# A minibinder against a bacterial RidA family protein

The starting design was a helical minibinder of 75 residues, modelled against a bacterial RidA family protein.

Target sequence: MDREIIIPDEMREIVSRAGYAPAVKVGDTIYVVGQVGRTKDLKIIHDPSEQFRAMWDNLRIVLEAAHCTFDDIVEMTSYHVEMSKHMDVFRTVKNEVFPKGTYAWTRIGVSELAHPGLLAEVKCVAVKR

Starting binder: QYVFSKEEMRKKYKYYREKYGYSPLTAFNAAARTLLEAAIKAGLPVDKAALKKFYEENKGILDPYVKAQIEKLLQ

Modelled complex:
């Protein structure tokens, strides 16, 4: 089964430097690499609410490049630094942008993410229909 | 009077674009949410005709929260 590399126009510079794809499509299934709350210039947003909103913005950008929406997510894993402190804000921002629906969601507390100041990272599997 | 005046939407949109680097869609929804929440908190009378026009023009791009809040105000 052939693989299609999904690169949003906004992320082409990041991909050329980082050496990995934002998403890979196999058939109708899209595997999305973990997204974090950073700007296009890879700057970390330190306000938790706005960092999470940027994280969801980045995830949406990748899904839309694959012609999917949040409605197409079937499985999502989120990784959290200081989960008990930030989960209420994280859930509030998620509920602002996510449609109502049922999907598998695993939340995992971690000691740190790739860069200081990151509080959350989300990867997902979506199925286009 | 009017929750989503063009001037206030432009100012908030620009703020989110510049401060946080959001995409156009996310900055638009952040601006709309901010203005909507401020108007609700202030208890301001809402121009339903203008709000309905905004809703119909934008419902395809509004986040679920913003869409739901507008729908409640139009009921």
């Amino acid at each position: 089964m052939d693989r299609e590399i999904i690169i949003p126009d906004e992320m082409r510079e990041i991909v050329s430097r980082a050496g990995y794809a934002p998403a890979v499509k196999v058939g109708d299934t899209i595997y999305v690499v973990g997204q974090v709350g950073r700007t296009k210039d890879l700057k970390i947003i330190h306000d938790p609410s706005e960092q999470f909103r940027a994280m969801w913005d980045n995830l949406r950008i990748v899904l839309e490049a694959a012609h999917c929406t949040f409605d197409d997510i079937v499985e999502m894993t989120s990784y959290h630094v200081e989960m008990s402190k930030h989960m209420d804000v994280f859930r509030t921002v998620k509920n602002e942008v996510f449609p109502k629906g049922t999907y598998a969601w695993t939340r995992i507390g971690v000691s740190e993410l790739a860069h200081p100041g990151l509080l959350a990272e989300v990867k997902c599997v979506a199925v286009k229909r | 009077q009017y929750v989503f005046s063009k001037e206030e939407m432009r100012k908030k949109y620009k703020y989110y674009r510049e401060k946080y680097g959001y995409s156009p869609l996310t900055a638009f929804n952040a601006a709309a949410r901010t203005l909507l929440e401020a108007a609700i908190k202030a208890g301001l009378p809402v121009d339903k005709a203008a709000l309905k026009k905004f809703y119909e023009e934008n419902k395809g791009i509004l986040d679920p929260y913003v869409k739901a809040q507008i729908e409640k105000l139009l009921q």

Every structure and binding outcome described here was computed rather than measured.

The binder's Tyr20 and Tyr22 lay against target Ile45, Glu50, Arg53 and Ala54, while its Ser23 and Thr26 hydrogen-bonded to target Asp57. Binder Arg33 and Asp63 formed salt bridges with target Glu96 and Arg60, respectively, and binder Pro64 and Tyr65 covered target Glu96 through Phe98. Each mutant was built on the current lead, the best design up to that point, and compared with it. All replacements were in the binder.

## The loops and the start of helix 2

Asp63, a loop residue touching target Arg60 and Val97, was changed to Glu. Applied to the starting design, this replacement was predicted to disfavor binding. Glu63 still touched Val97 but lost the salt bridge, perhaps because the extra methylene misplaced its charge in this setting.

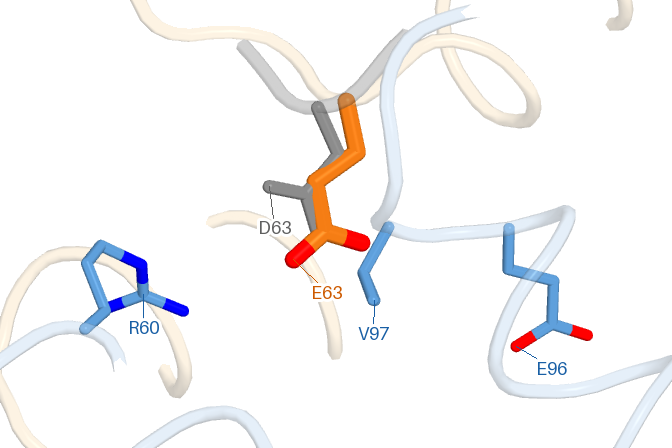
Asp63 (gray) to Glu (orange), with target Arg60, Glu96 and Val97 in blue. Only one of the repeated predictions is pictured each time, with dashes for its possible hydrogen bonds; the text goes by what most predictions agree on, which may be fewer bonds.

Thr26 to Tyr altered a helix 2 residue that nestled against target Asp57 and hydrogen-bonded to it. Predicted affinity fell sharply. No reliable bound arrangement emerged, suggesting that the site had too little room for an aromatic ring.

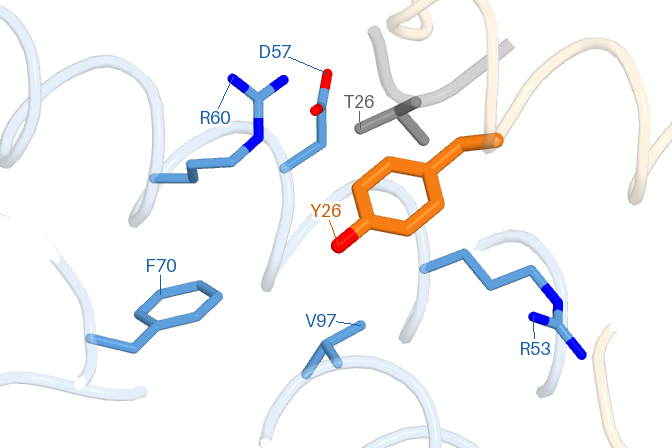
Thr26 to Tyr, near target Arg53, Asp57 and Arg60.

Tyr22 to Phe was paired with Leu25 to Ile. The loop tyrosine had hydrogen-bonded to target Glu50 and rested on Arg53 and Ala54; the leucine had touched target Arg60. The pair was predicted to make a better binder, which became the current lead. Phe22 and Ile25 kept the packing, so the lost hydrogen bonds seemed dispensable, although neither replacement could be credited alone.

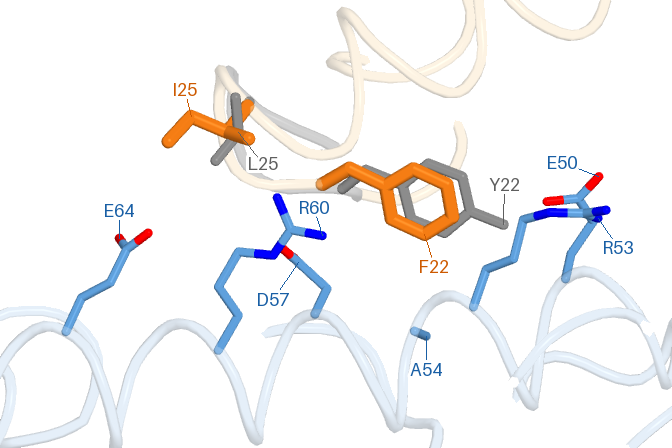
Tyr22 to Phe and Leu25 to Ile, with target Glu50, Arg53, Ala54 and Arg60.

## Around target Arg60 and Glu96

Asp63 to Glu was tried again, replacing the same partner of target Arg60 and Val97. On the new lead, it was computed to be roughly binding-neutral and was not kept. This time the salt bridge survived, but binder Ile25 and Arg33 lost packing against target Arg60 and Glu96, respectively.

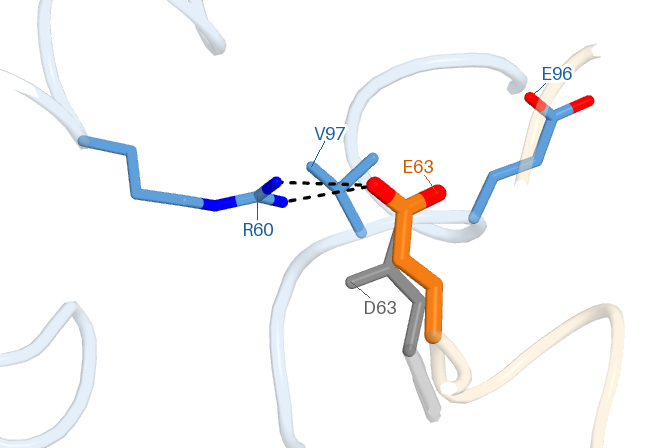
Asp63 to Glu, beside target Arg60, Glu96 and Val97.

The next mutant combined Glu37 to Lys, Asp63 to Glu and Tyr65 to Trp. Glu37 had lacked a steady partner, Asp63 had paired with target Arg60, and Tyr65 in helix 4 had held target Glu96 through packing and a backbone hydrogen bond. Predicted affinity rose, and all three were carried forward. Glu63 and Trp65 preserved the old contacts, while Lys37 added a salt bridge from helix 2 to target Glu96. The charge reversal and the broader ring were both plausible contributors.

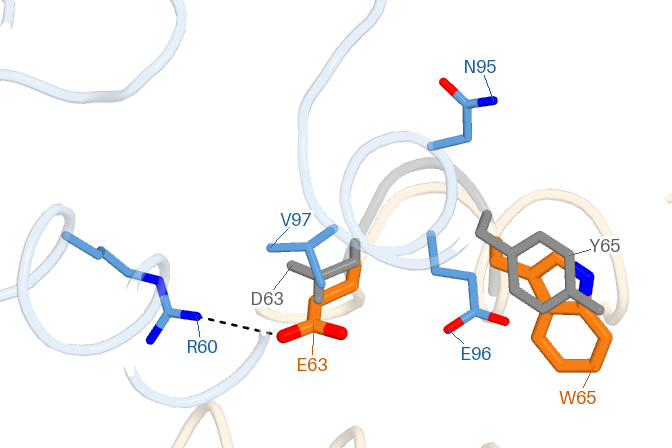
Asp63 to Glu and Tyr65 to Trp, with target Arg60, Asn95, Glu96 and Val97.

Glu63 to Asp and Trp65 to Tyr restored the original residues facing target Arg60, Val97 and Glu96. Against the current lead, they were predicted to leave a poorer binder. Both positions kept their partners, so their contacts did not explain the decline. Since Glu63 alone had brought no gain, tryptophan's larger surface seemed the likelier asset, though it was not isolated.

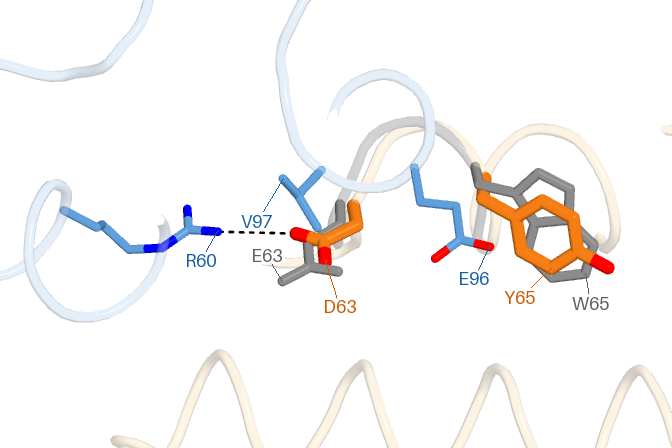
Glu63 to Asp and Trp65 to Tyr, with target Arg60, Glu96 and Val97.

## The loops and their flanking helices

Tyr16 to Leu and Phe22 to Leu replaced a helix 1 ring that grazed target Glu50 and the loop ring lying on target Arg53 and Ala54. Together they strongly disfavored modelled binding. Leu16 remained peripheral, while Leu22 met Ala54 and Asp57 but left Arg53. Losing a flat ring against that arginine was a possible cause, though position 16 may have contributed.

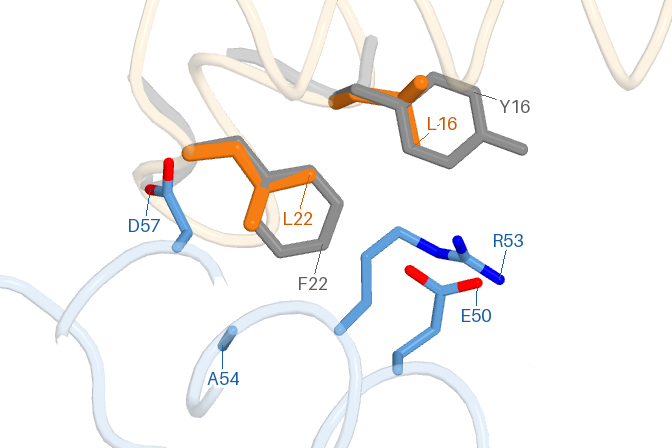
Phe22 to Leu and Tyr16 to Leu, with target Glu50, Arg53, Ala54 and Asp57.

Through Glu63 to Leu, the residue bridging to target Arg60 and touching Val97 became nonpolar. Expected affinity dropped steeply. The binder could not be placed with confidence, which suggested that hydrophobic contact could not substitute for the charge pair.

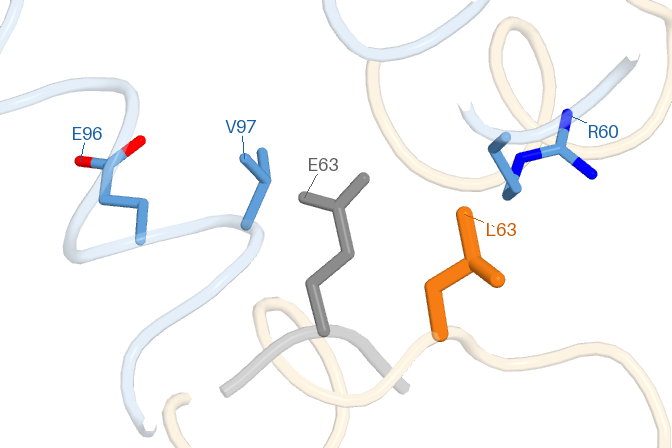
Glu63 to Leu, near target Arg60, Glu96 and Val97.

Ile25, only lightly in contact with target Arg60 and Glu64, was changed to Asp. The mutant was predicted to bind less well than the current lead. Asp25 merely brushed Arg60 and formed no salt bridge; repulsion from Glu64 or the loss of nonpolar surface may have been responsible.

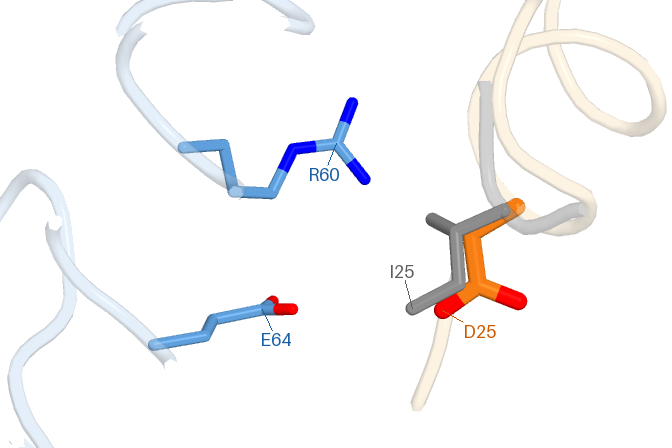
Ile25 to Asp, beside target Arg60 and Glu64.

Glu56 to Lys reversed a charge on helix 3, at a position with no lasting target contact. The replacement was essentially binding-neutral in the prediction and was set aside. Lys56 found no partner either, probably lying too far from the interface to matter.

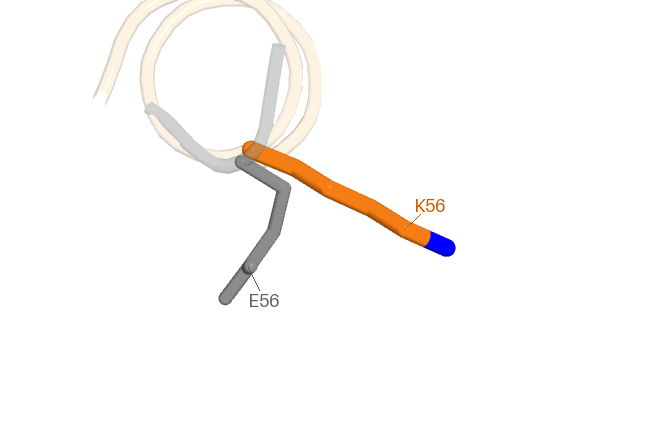
Glu56 to Lys, with no target residue near enough to draw.

Phe22 to Trp enlarged the ring resting on target Arg53 and Ala54. Computed affinity fell a long way. Trp22 kept both contacts and added target Glu50, while binder Lys37 came close to the like charge of target Arg53. The bulkier ring may have shifted the fit unfavorably despite touching more of the target.

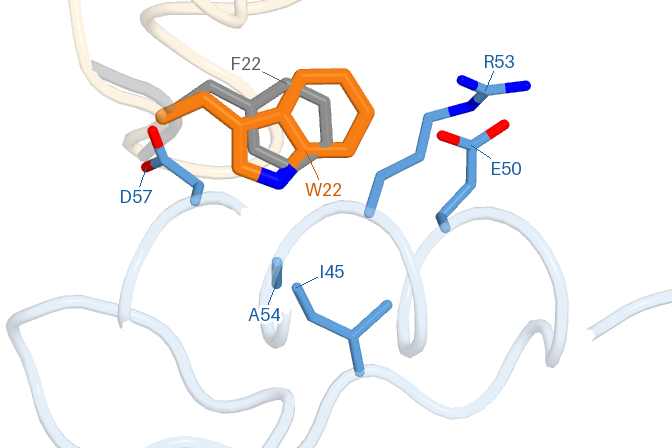
Phe22 to Trp, with target Ile45, Glu50, Arg53 and Ala54.

## Helix 2 and its neighbors

Arg33 to Tyr came with Glu63 to Met. Arg33 had paired with target Glu96 while pressing against the positive target Arg53, and Glu63 had paired with target Arg60. The result was predicted to be a far poorer binder. No dependable complex was obtained. Removing the acid at position 63 could have sufficed, as with leucine, so the effect of Tyr33 remained unknown.

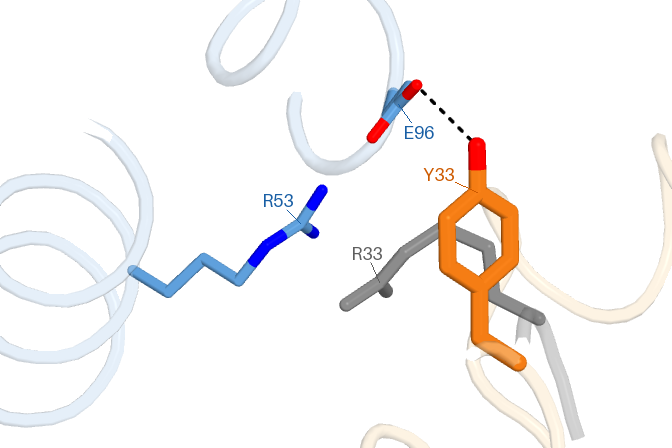
Arg33 to Tyr, with target Arg53 and Glu96.

Tyr16 to Gln, Thr26 to Arg and Arg33 to Leu changed residues that had met target Glu50, Asp57 and Glu96, respectively. Applied together, they heavily disfavored predicted binding. The binder's position became uncertain. Crowding at position 26 would fit the earlier tyrosine result, but this mutant could not separate the three effects.

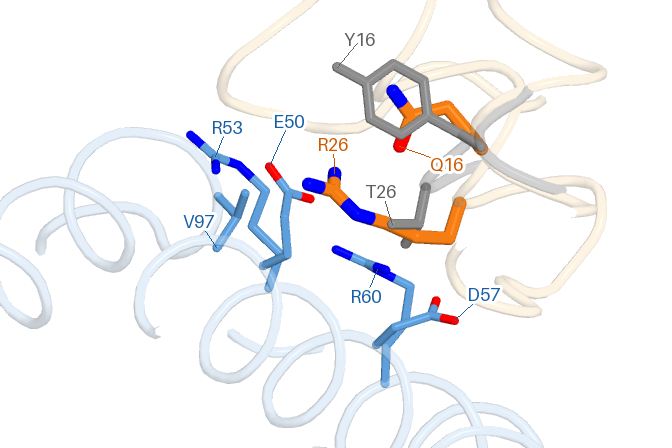
Thr26 to Arg and Tyr16 to Gln, with target Glu50, Arg53, Asp57 and Arg60.

Arg33 to Leu was then made alone, at the position touching target Arg53 and Glu96. Predicted affinity rose, and this mutant became the current lead. Leu33 lay against Glu96 without a salt bridge. Relief of the repulsion from Arg53 probably outweighed that loss, especially with binder Lys37 still pairing with Glu96. This also pointed to Arg26 or Gln16 as the preceding mutant's problem.

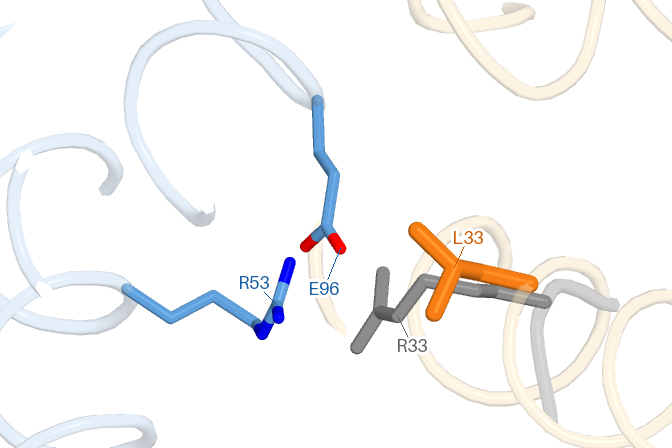
Arg33 to Leu, with target Arg53 and Glu96.

Ile25 to Ser and Trp65 to Tyr shrank one side chain skimming target Arg60 and Glu64 and another covering target Glu96. Against the current lead, they left a weaker predicted binder. Ser25 had no steady partner, Tyr65 kept the Glu96 contacts, and binder Thr26 gained a hydrogen bond to target Arg60. Reduced nonpolar surface at either replaced position could have explained the decline.

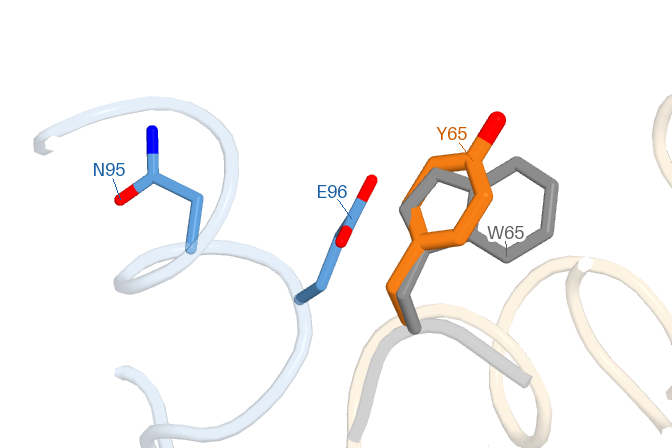
Trp65 to Tyr, beside target Asn95 and Glu96.

Phe22 to Val, Ser23 to Asn and Thr26 to Arg replaced the ring on target Arg53 and Ala54 and both hydroxyl groups bonded to target Asp57. The combination was computed to disfavor binding severely. No trustworthy placement was found, possibly because ring packing and closely fitted hydrogen bonds were disturbed at once.

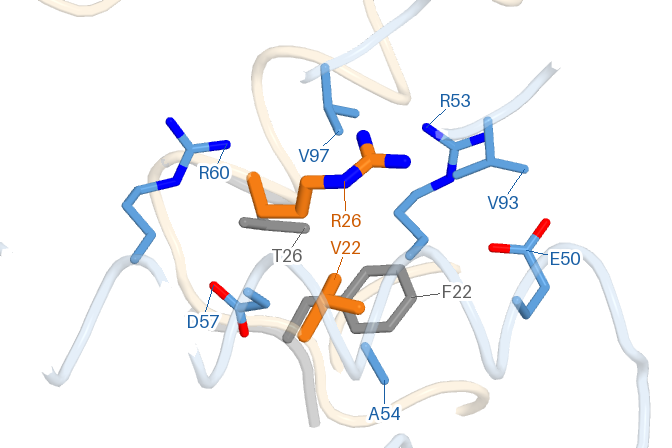
Thr26 to Arg and Phe22 to Val, laid onto the earlier design's pose, with target Arg53, Ala54, Asp57 and Arg60.

## The whole interface

The best design was the Arg33 to Leu mutant, which also carried Phe22, Ile25, Lys37, Glu63 and Trp65. It was predicted to bind far better than the starting design, with a confidently modelled interface.

Final binder: QYVFSKEEMRKKYKYYREKYGFSPITAFNAAALTLLKAAIKAGLPVDKAALKKFYEENKGILEPWVKAQIEKLLQ

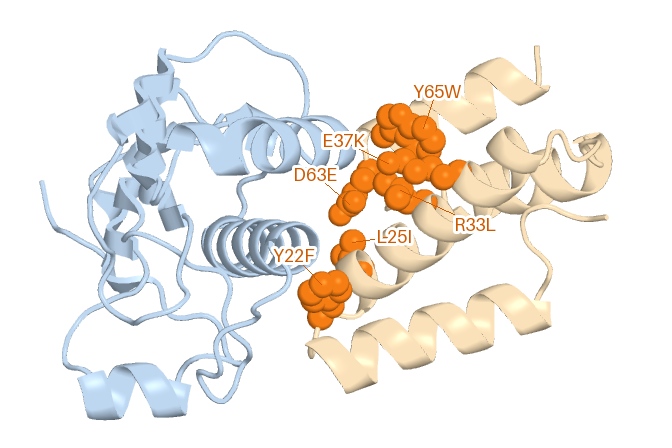
The final complex, with the target pale blue, the binder pale orange and side chains that differ from the start as orange spheres.

The predictions favored small hydroxyl side chains, binder Ser23 and Thr26, at target Asp57. Beside them, they favored binder Tyr20 on target Ile45 and Glu50, and a medium-sized aromatic ring, Phe22, on target Arg53 and Ala54. Target Arg60 was best served by an acid at binder position 63, which joined Pro64 against target Val97. Around target Glu96, the preferred binder combination was a nonpolar Leu33, a positive Lys37 and a broad Trp65 ring, with a backbone hydrogen bond from position 65.

The predictions argued against bulk at binder position 26, tryptophan at 22, aspartate at 25, a nonpolar residue at 63 and a positive charge close to target Arg53. Aliphatic residues at binder position 22 also fared badly, although they were tried only alongside other replacements.